Student: The target is a ubiquinol-cytochrome C chaperone from Ponticaulis, with this sequence: MMFLSRLFSQKSGPKSVAARLFDQLNRQSRQIELFAEGRVPDTFEGRFEAVTLHAAILMRRLKLAGPSGARVAQKLFENIFSNFDYAFREAGVGDLIVGKKMRKLAEGFYGRIRAYESAFEGEGSIAEVISRNLMVDASAEDLQAATHYTEAAVAALDAQSEDSLFAGELDWPAATEFFFG

The starting minibinder has 72 residues: SDRERLFDMLLEVFGDNIKLIMRPWWILVMDPFISEEDAEEFIRSLARLMSKKLGEDEEEIVELLRRIKRSQ

Predicted starting complex, target first:
């Protein structure tokens, strides 16, 4: 019974919800304050790390919503990797090489998600995961700003309802509120 | 590693169709919610397909996929 009401209630199946959340994740990951000098490198690798941080935050929230959230997270994951694949091909990376690069990204993504999840649960330091992956040369001030931004994003998503989540309409904090300069 | 071998096998079976590669990857490596029964059914179905496409022993593939799922 609940399947039919979910199908029609929000005009949103898991694929449609994931697409909207993916658009939000992309906007958050591209905030220019993240990429200022000494912060996230403006390279493919830096953009991968920024996407992966925001994916960790969003997938954590989706996980809290149980199996329905997991279905959305699966579609989100597929969209993220389709986008990486497209980016490599658009940059002229040959077909034979793209698969190898995608394998490395898949392993790296898995490792980052686990590290961030542990940190969000208090079994590690958010700052430490950020300093090792996202902002390897950051000043103490920038590292603190990134950490507070991340904590605020986790809290903001926690505070928003499952209805907003499954509508694909989440409010994220703005990096401008945390980074100065 | 077992996950690297899985990815290479998926790439060979599904070609460059990244969504068809990443879907089994999610189920075996990332998904915390799939039941043991559904996971086993998926593993058997995937192993059968991979065995036919790769010419490798189906039960050896089953054991690889089980190891990966358990290590999640």
């Amino acid at each position: 019974m609940m399947f039919l009401s979910r199908l029609f209630s929000q005009k949103s199946g898991p694929k449609s919800v994931a697409a909207r959340l993916f658009d939000q994740l992309n906007r958050q990951s591209r905030q220019i304050e993240l990429f200022a000098e000494g912060r996230v490198p403006d390279t493919f690798e830096g953009r991968f790390e920024a996407v992966t941080l925001h994916a960790a935050i969003l997938m954590r929230r989706l996980k809290l919503a149980g199996p329905s959230g997991a279905r959305v997270a699966q579609k989100l994951f597929e969209n993220i990797f389709s986008n990486f694949d497209y980016a490599f091909r658009e940059a002229g990376v040959g077909d034979l090489i793209v698969g190898k690069k995608m394998r490395k990204l898949a392993e790296g993504f898995y490792g980052r998600i686990r590290a961030y999840e542990s940190a969000f649960e208090g079994e590690g330091s958010i700052a430490e995961v950020i300093s090792r992956n996202l902002m390897v040369d950051a000043s103490a001030e920038d590292l603190q700003a990134a950490t507070h931004y991340t904590e605020a994003a986790v809290a903001a998503l926690d505070a928003q309802s499952e209805d907003s989540l499954f509508a694909g309409e989440l409010d994220w904090p703005a990096a401008t509120e945390f980074f100065f300069g | 590693s077992d996950r690297e071998r899985l990815f290479d096998m998926l790439l060979e079976v599904f070609g460059d169709n990244i969504k068809l590669i990443m879907r089994p990857w999610w189920i075996l490596v990332m998904d915390p919610f799939i039941s043991e029964e559904d996971a086993e059914e998926f593993i058997r179905s995937l192993a059968r397909l991979m065995s036919k496409k790769l010419g490798e022993d189906e039960e050896e593939i089953v054991e690889l996929l089980r190891r990966i799922k358990r290590s999640q």

Where does it sit?

Tutor: On a helical surface, where the target's hydrophobic F77, F81, M102 and A106 lie among charged residues such as E78, R103 and E107. All structures and outcomes here are computed, so rankings reflect predicted interface scores, not measured affinities. Each design modifies the best so far, called the parent.

Student: The first design changes I to F at position 18, K to S at 19 and W to F at 25, all in helix 2. I18 touches the target's S82, D85 and M102, K19 grazes E78, N79 and S82, and W25 meets F77, A106 and E107.

Tutor: It ranks far worse, with no reliable pose. Disrupted packing is plausible, but no single replacement can be blamed.

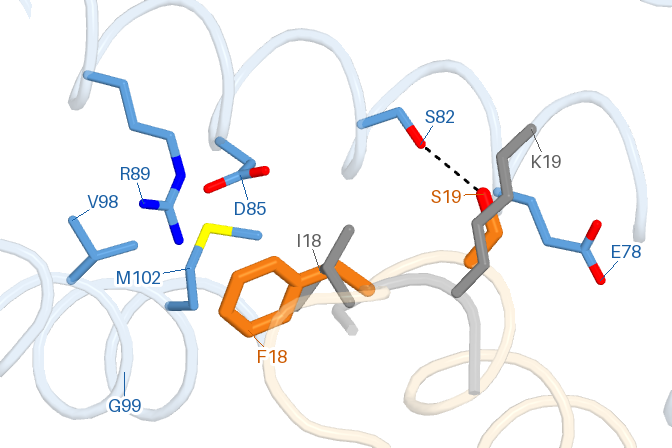
I to F at 18 and K to S at 19 near target E78, S82 and M102, with old side chains gray, new ones orange and target residues blue. In every panel, a dashed line is a polar contact in that particular model; the discussion ignores those that don't recur across predictions.

Student: What about W to Y at position 25, with F to V at 33? The loop residue F33 rests against target K63, G66 and A70.

Tutor: This scores above the start and becomes the parent. Y25 keeps target F77 and A106, while V33 meets P67 and A70. A smaller side chain may fit more easily at either position.

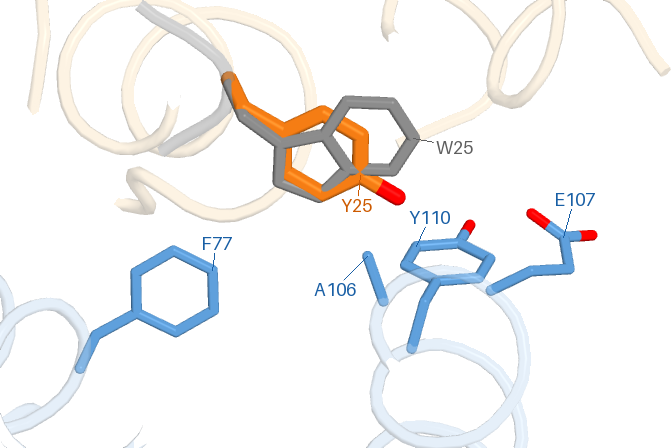
W to Y at 25, beside target F77, A106 and E107.

Student: Next is F to Y at position 7, with K to T at 19. In helix 1, F7 lies against target M102, R103 and A106.

Tutor: It ranks worse. Y7 keeps those partners, T19 only brushes target E78 and S82, and binder Y25 gains a hydrogen bond to target E107. The contacts don't explain the decline.

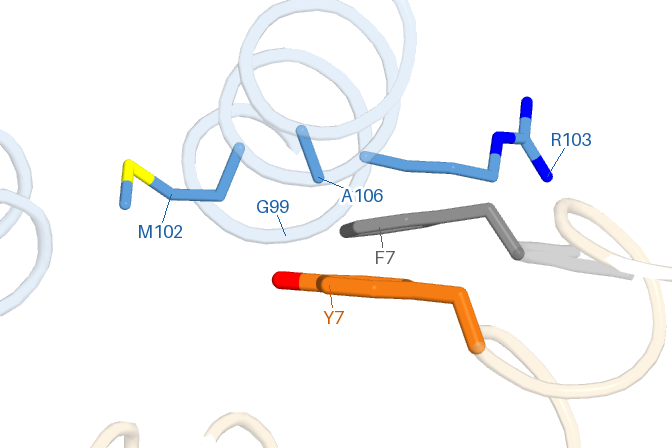
F to Y at 7, beside target M102, R103 and A106.

Student: And F to L at position 7, M to H at 22 and Y to F at 25? M22, in helix 2, touches target F77 and F81.

Tutor: That scores far below the parent, and its placement is uncertain. Polar histidine may suit the aromatic patch poorly, though the other replacements could contribute.

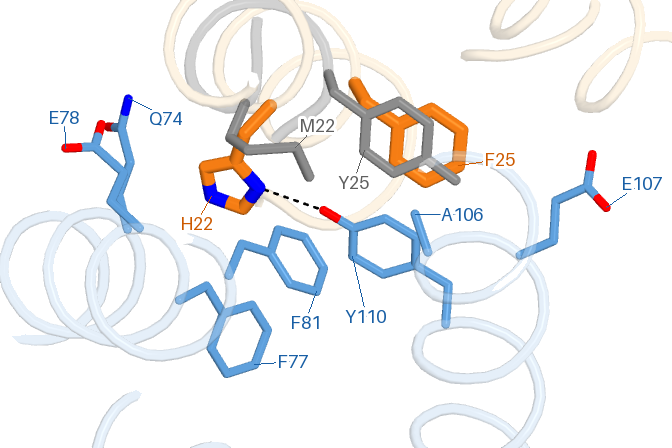
M to H at 22 and Y to F at 25, near target F77, F81 and A106.

Student: How about K to R at position 19, with P to E at 32? K19 makes only glancing contact, and the loop's P32 leans on target K63.

Tutor: The design is superior by the score, so both carry forward. R19 forms a salt bridge with target E78 and a hydrogen bond with N79. E32 pairs with target K63, despite nearby E117. Arginine's reach and glutamate's complementary charge may each help.

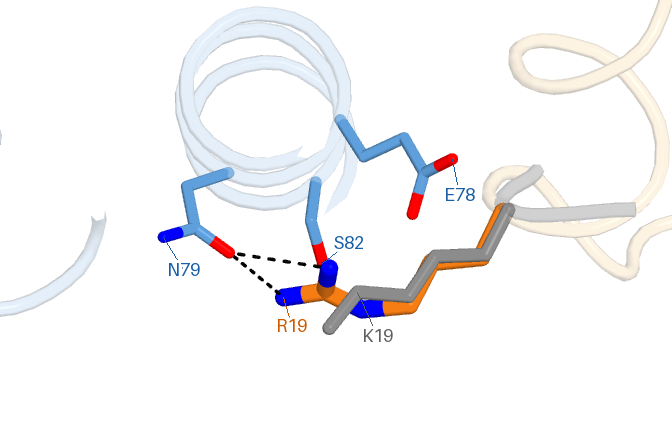
K to R at 19, beside target E78, N79 and S82.

Student: Then M to F at position 30, in helix 2? M30 contacts target F77, F109, Y110 and I113.

Tutor: It ranks better and is kept. F30 retains those partners and adds target R114. This lone replacement earns the credit, probably because a rigid ring fits the largely aromatic surroundings.

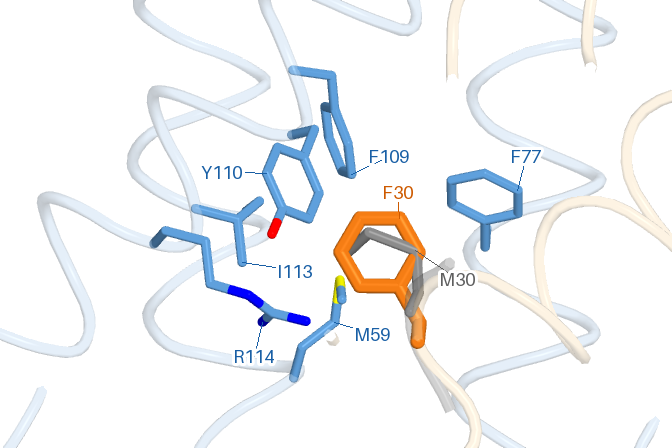
M to F at 30, among target F77, F109, Y110 and I113.

Student: What of S to A at position 45, in helix 3? S45 has no lasting target contact.

Tutor: It scores about level with the parent, which stays. Alanine makes no lasting contact either, which likely explains the tie.

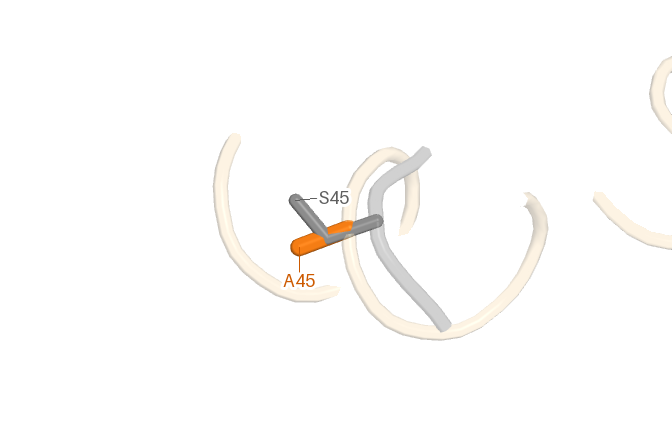
S to A at 45, with no target residue close enough to draw.

Student: Now S to K at position 1, with L to T at 11. S1 hydrogen-bonds to target E107, and L11, in helix 1, covers G99.

Tutor: The score falls far below the parent's, and no dependable pose emerges. Short, polar threonine may cover the glycine poorly, or losing serine's bond may matter.

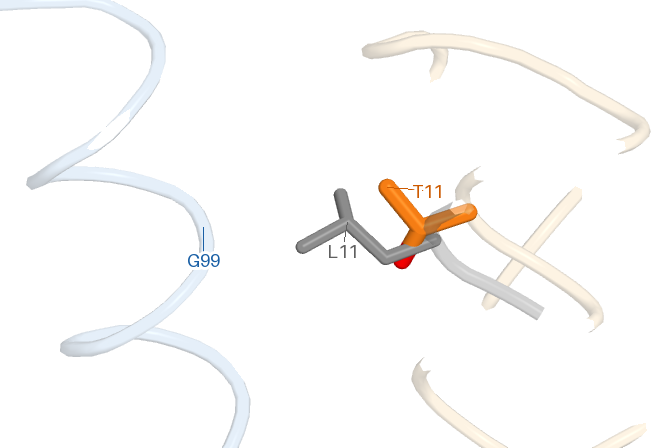
L to T at 11, beside target G99.

Student: And D to E at position 8, with I to K at 18? D8, in helix 1, forms a salt bridge with target R103, while I18 touches F81, S82, D85 and M102.

Tutor: It is far inferior by the score. E8 preserves its bridge. K18 pairs with target D85 but loses the other partners and approaches positive R89, and binder R19 loses its bond to target N79. The new salt bridge apparently cannot replace hydrophobic packing.

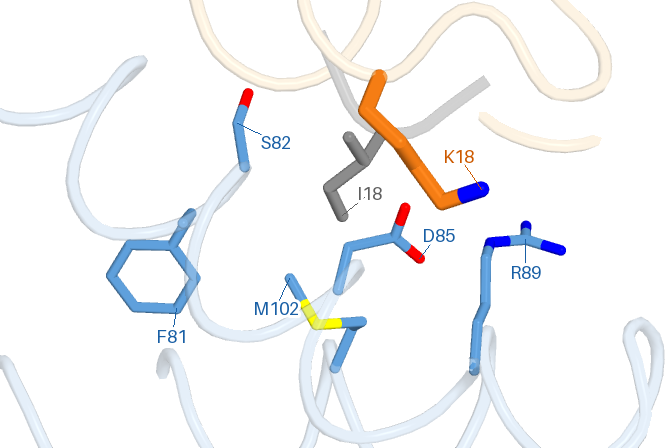
I to K at 18, near target D85, R89 and M102.

Student: What about Y to W at position 25, with W to F at 26? Y25 touches target F77 and A106, and W26 spans M59, A73, Q74 and F77.

Tutor: This ranks far worse. W25 keeps tyrosine's partners, but F26 no longer reaches target M59. The smaller ring may leave a gap, although its effect isn't isolated.

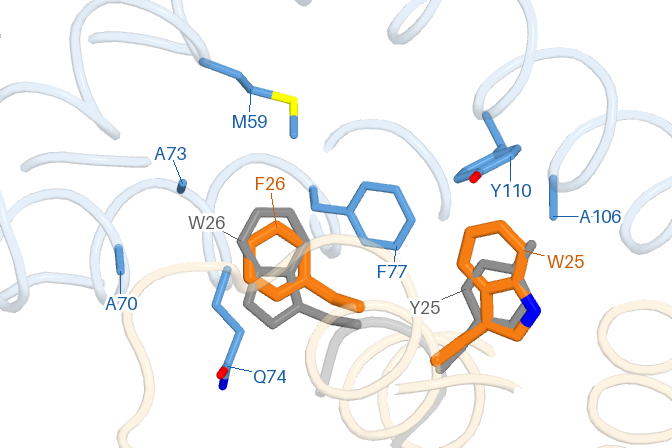
Y to W at 25 and W to F at 26, near target M59, F77 and A106.

Student: Next come P to A at position 24, V to F at 33 and K to E at 52. V33 touches target P67 and A70, while P24 in helix 2 and K52 in helix 3 have no steady partners.

Tutor: It scores above the parent, and all three are kept. F33 adds target G66, while A24 and E52 stay off the interface. The binder's S71 gains a backbone hydrogen bond to target Y110, though its D16 loses a bridge to target R89. Broader loop packing could help, as could removing a proline from a helix.

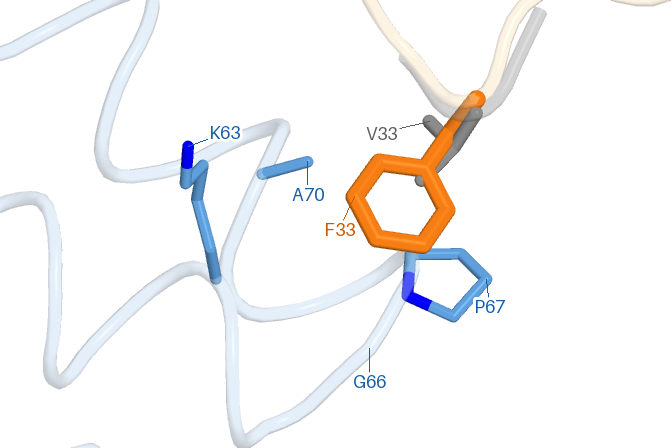
V to F at 33, beside target G66, P67 and A70.

Student: And F to T at position 7, with Q to M at 72? F7 still meets target M102, R103 and A106, and the terminal Q72 skims Y110 and R114.

Tutor: That design ranks far worse. T7 retains only target R103, and M72 remains marginal. Losing the ring's packing is the likelier cause.

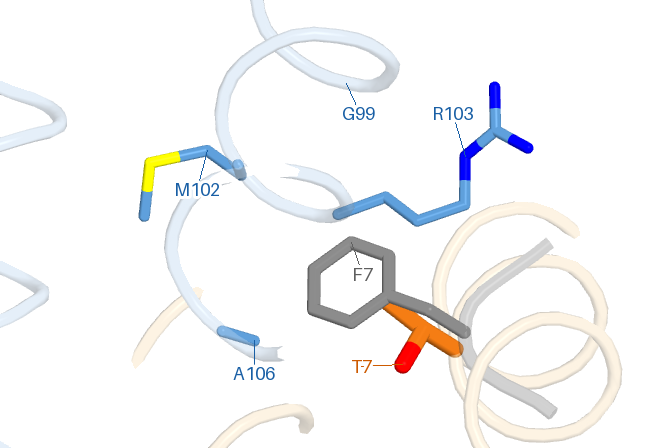
F to T at 7, near target M102, R103 and A106.

Student: How does R to I at position 3 fare? In helix 1, R3 forms a salt bridge with target E107 and lies against Y110.

Tutor: It scores far below the parent. I3 merely grazes target E107, and binder V29 and F30 lose contact with target R114. Arginine's charge and length both seem useful.

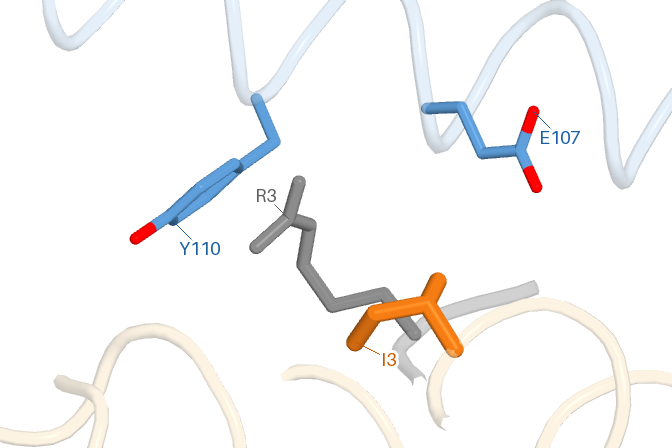
R to I at 3, beside target E107 and Y110.

Student: Consider I to V at position 18, M to K at 22 and R to D at 23. I18 touches target S82, D85 and M102, M22 covers F77 and F81, and R23 pairs with E78 near K75.

Tutor: By the score it is far inferior, with no trustworthy pose. Lysine may bury a charge against the rings, and aspartate may repel target E78, but the effects can't be separated.

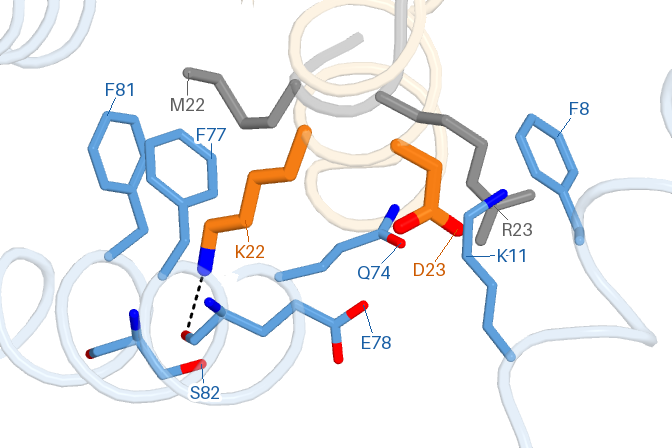
M to K at 22 and R to D at 23, near target F77, E78 and F81.

Student: What about E to R at position 4, with R to K at 19? E4, in helix 1, touches target R103 and the like-charged E107. R19 engages target E78, N79 and S82.

Tutor: It ranks worse. R4 pairs with target E107 but sits near positive R103, and binder R3 loses its own bridge to E107. K19 keeps only the bond to target N79. Binder D38 gains a bridge to target R6, yet the losses apparently outweigh the gains.

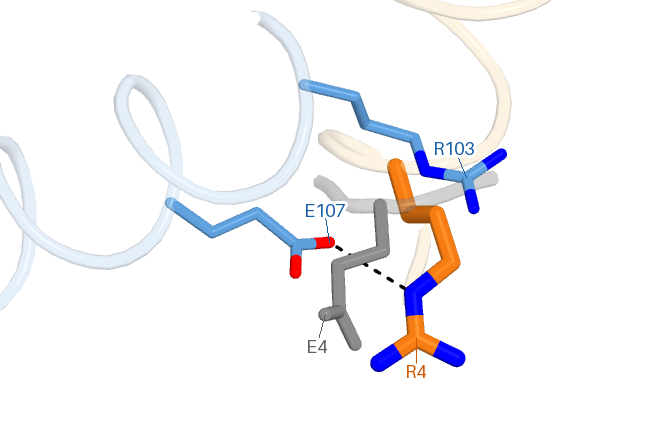
E to R at 4, beside target R103 and E107.

Student: Which design is best overall?

Tutor: The one carrying R19, A24, Y25, F30, E32 and E52, with F33 restored. It ranks far better than the start, and its interface is confidently predicted: SDRERLFDMLLEVFGDNIRLIMRAYWILVFDEFISEEDAEEFIRSLARLMSEKLGEDEEEIVELLRRIKRSQ

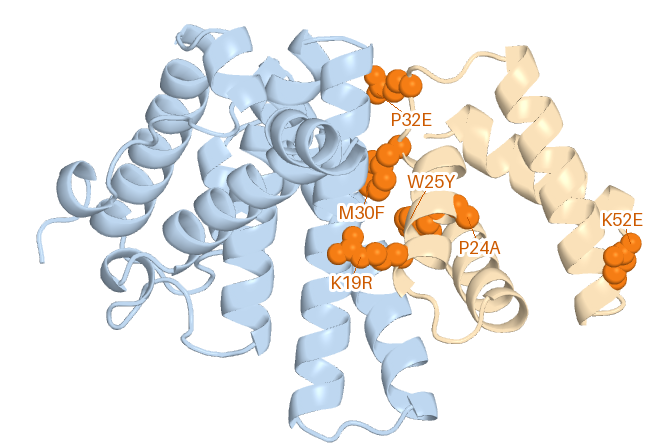
The final complex, with the target pale blue, the binder pale orange and side chains that differ from the start as orange spheres.

Student: So what does this target want from a binder?

Tutor: The predictions favor a hydrophobic core, with binder F30 against target F109, Y110 and I113. Designs with combined replacements also suggest keeping the binder's aromatic F7 and W26 and its nonpolar L11, I18 and M22, which together cover target M59, F77, F81, G99 and M102.

Around that core, they favor complementary charges: binder R3 for target E107, binder R19 and R23 for target E78, and acidic binder residues at 8 and 32 for target R103 and K63. Of these, only R3 is tested alone. They argue against shrinking the side chains at 7 or 26, putting lysine at 18 or 22, and gaining a salt bridge at the expense of existing packing or charge pairs.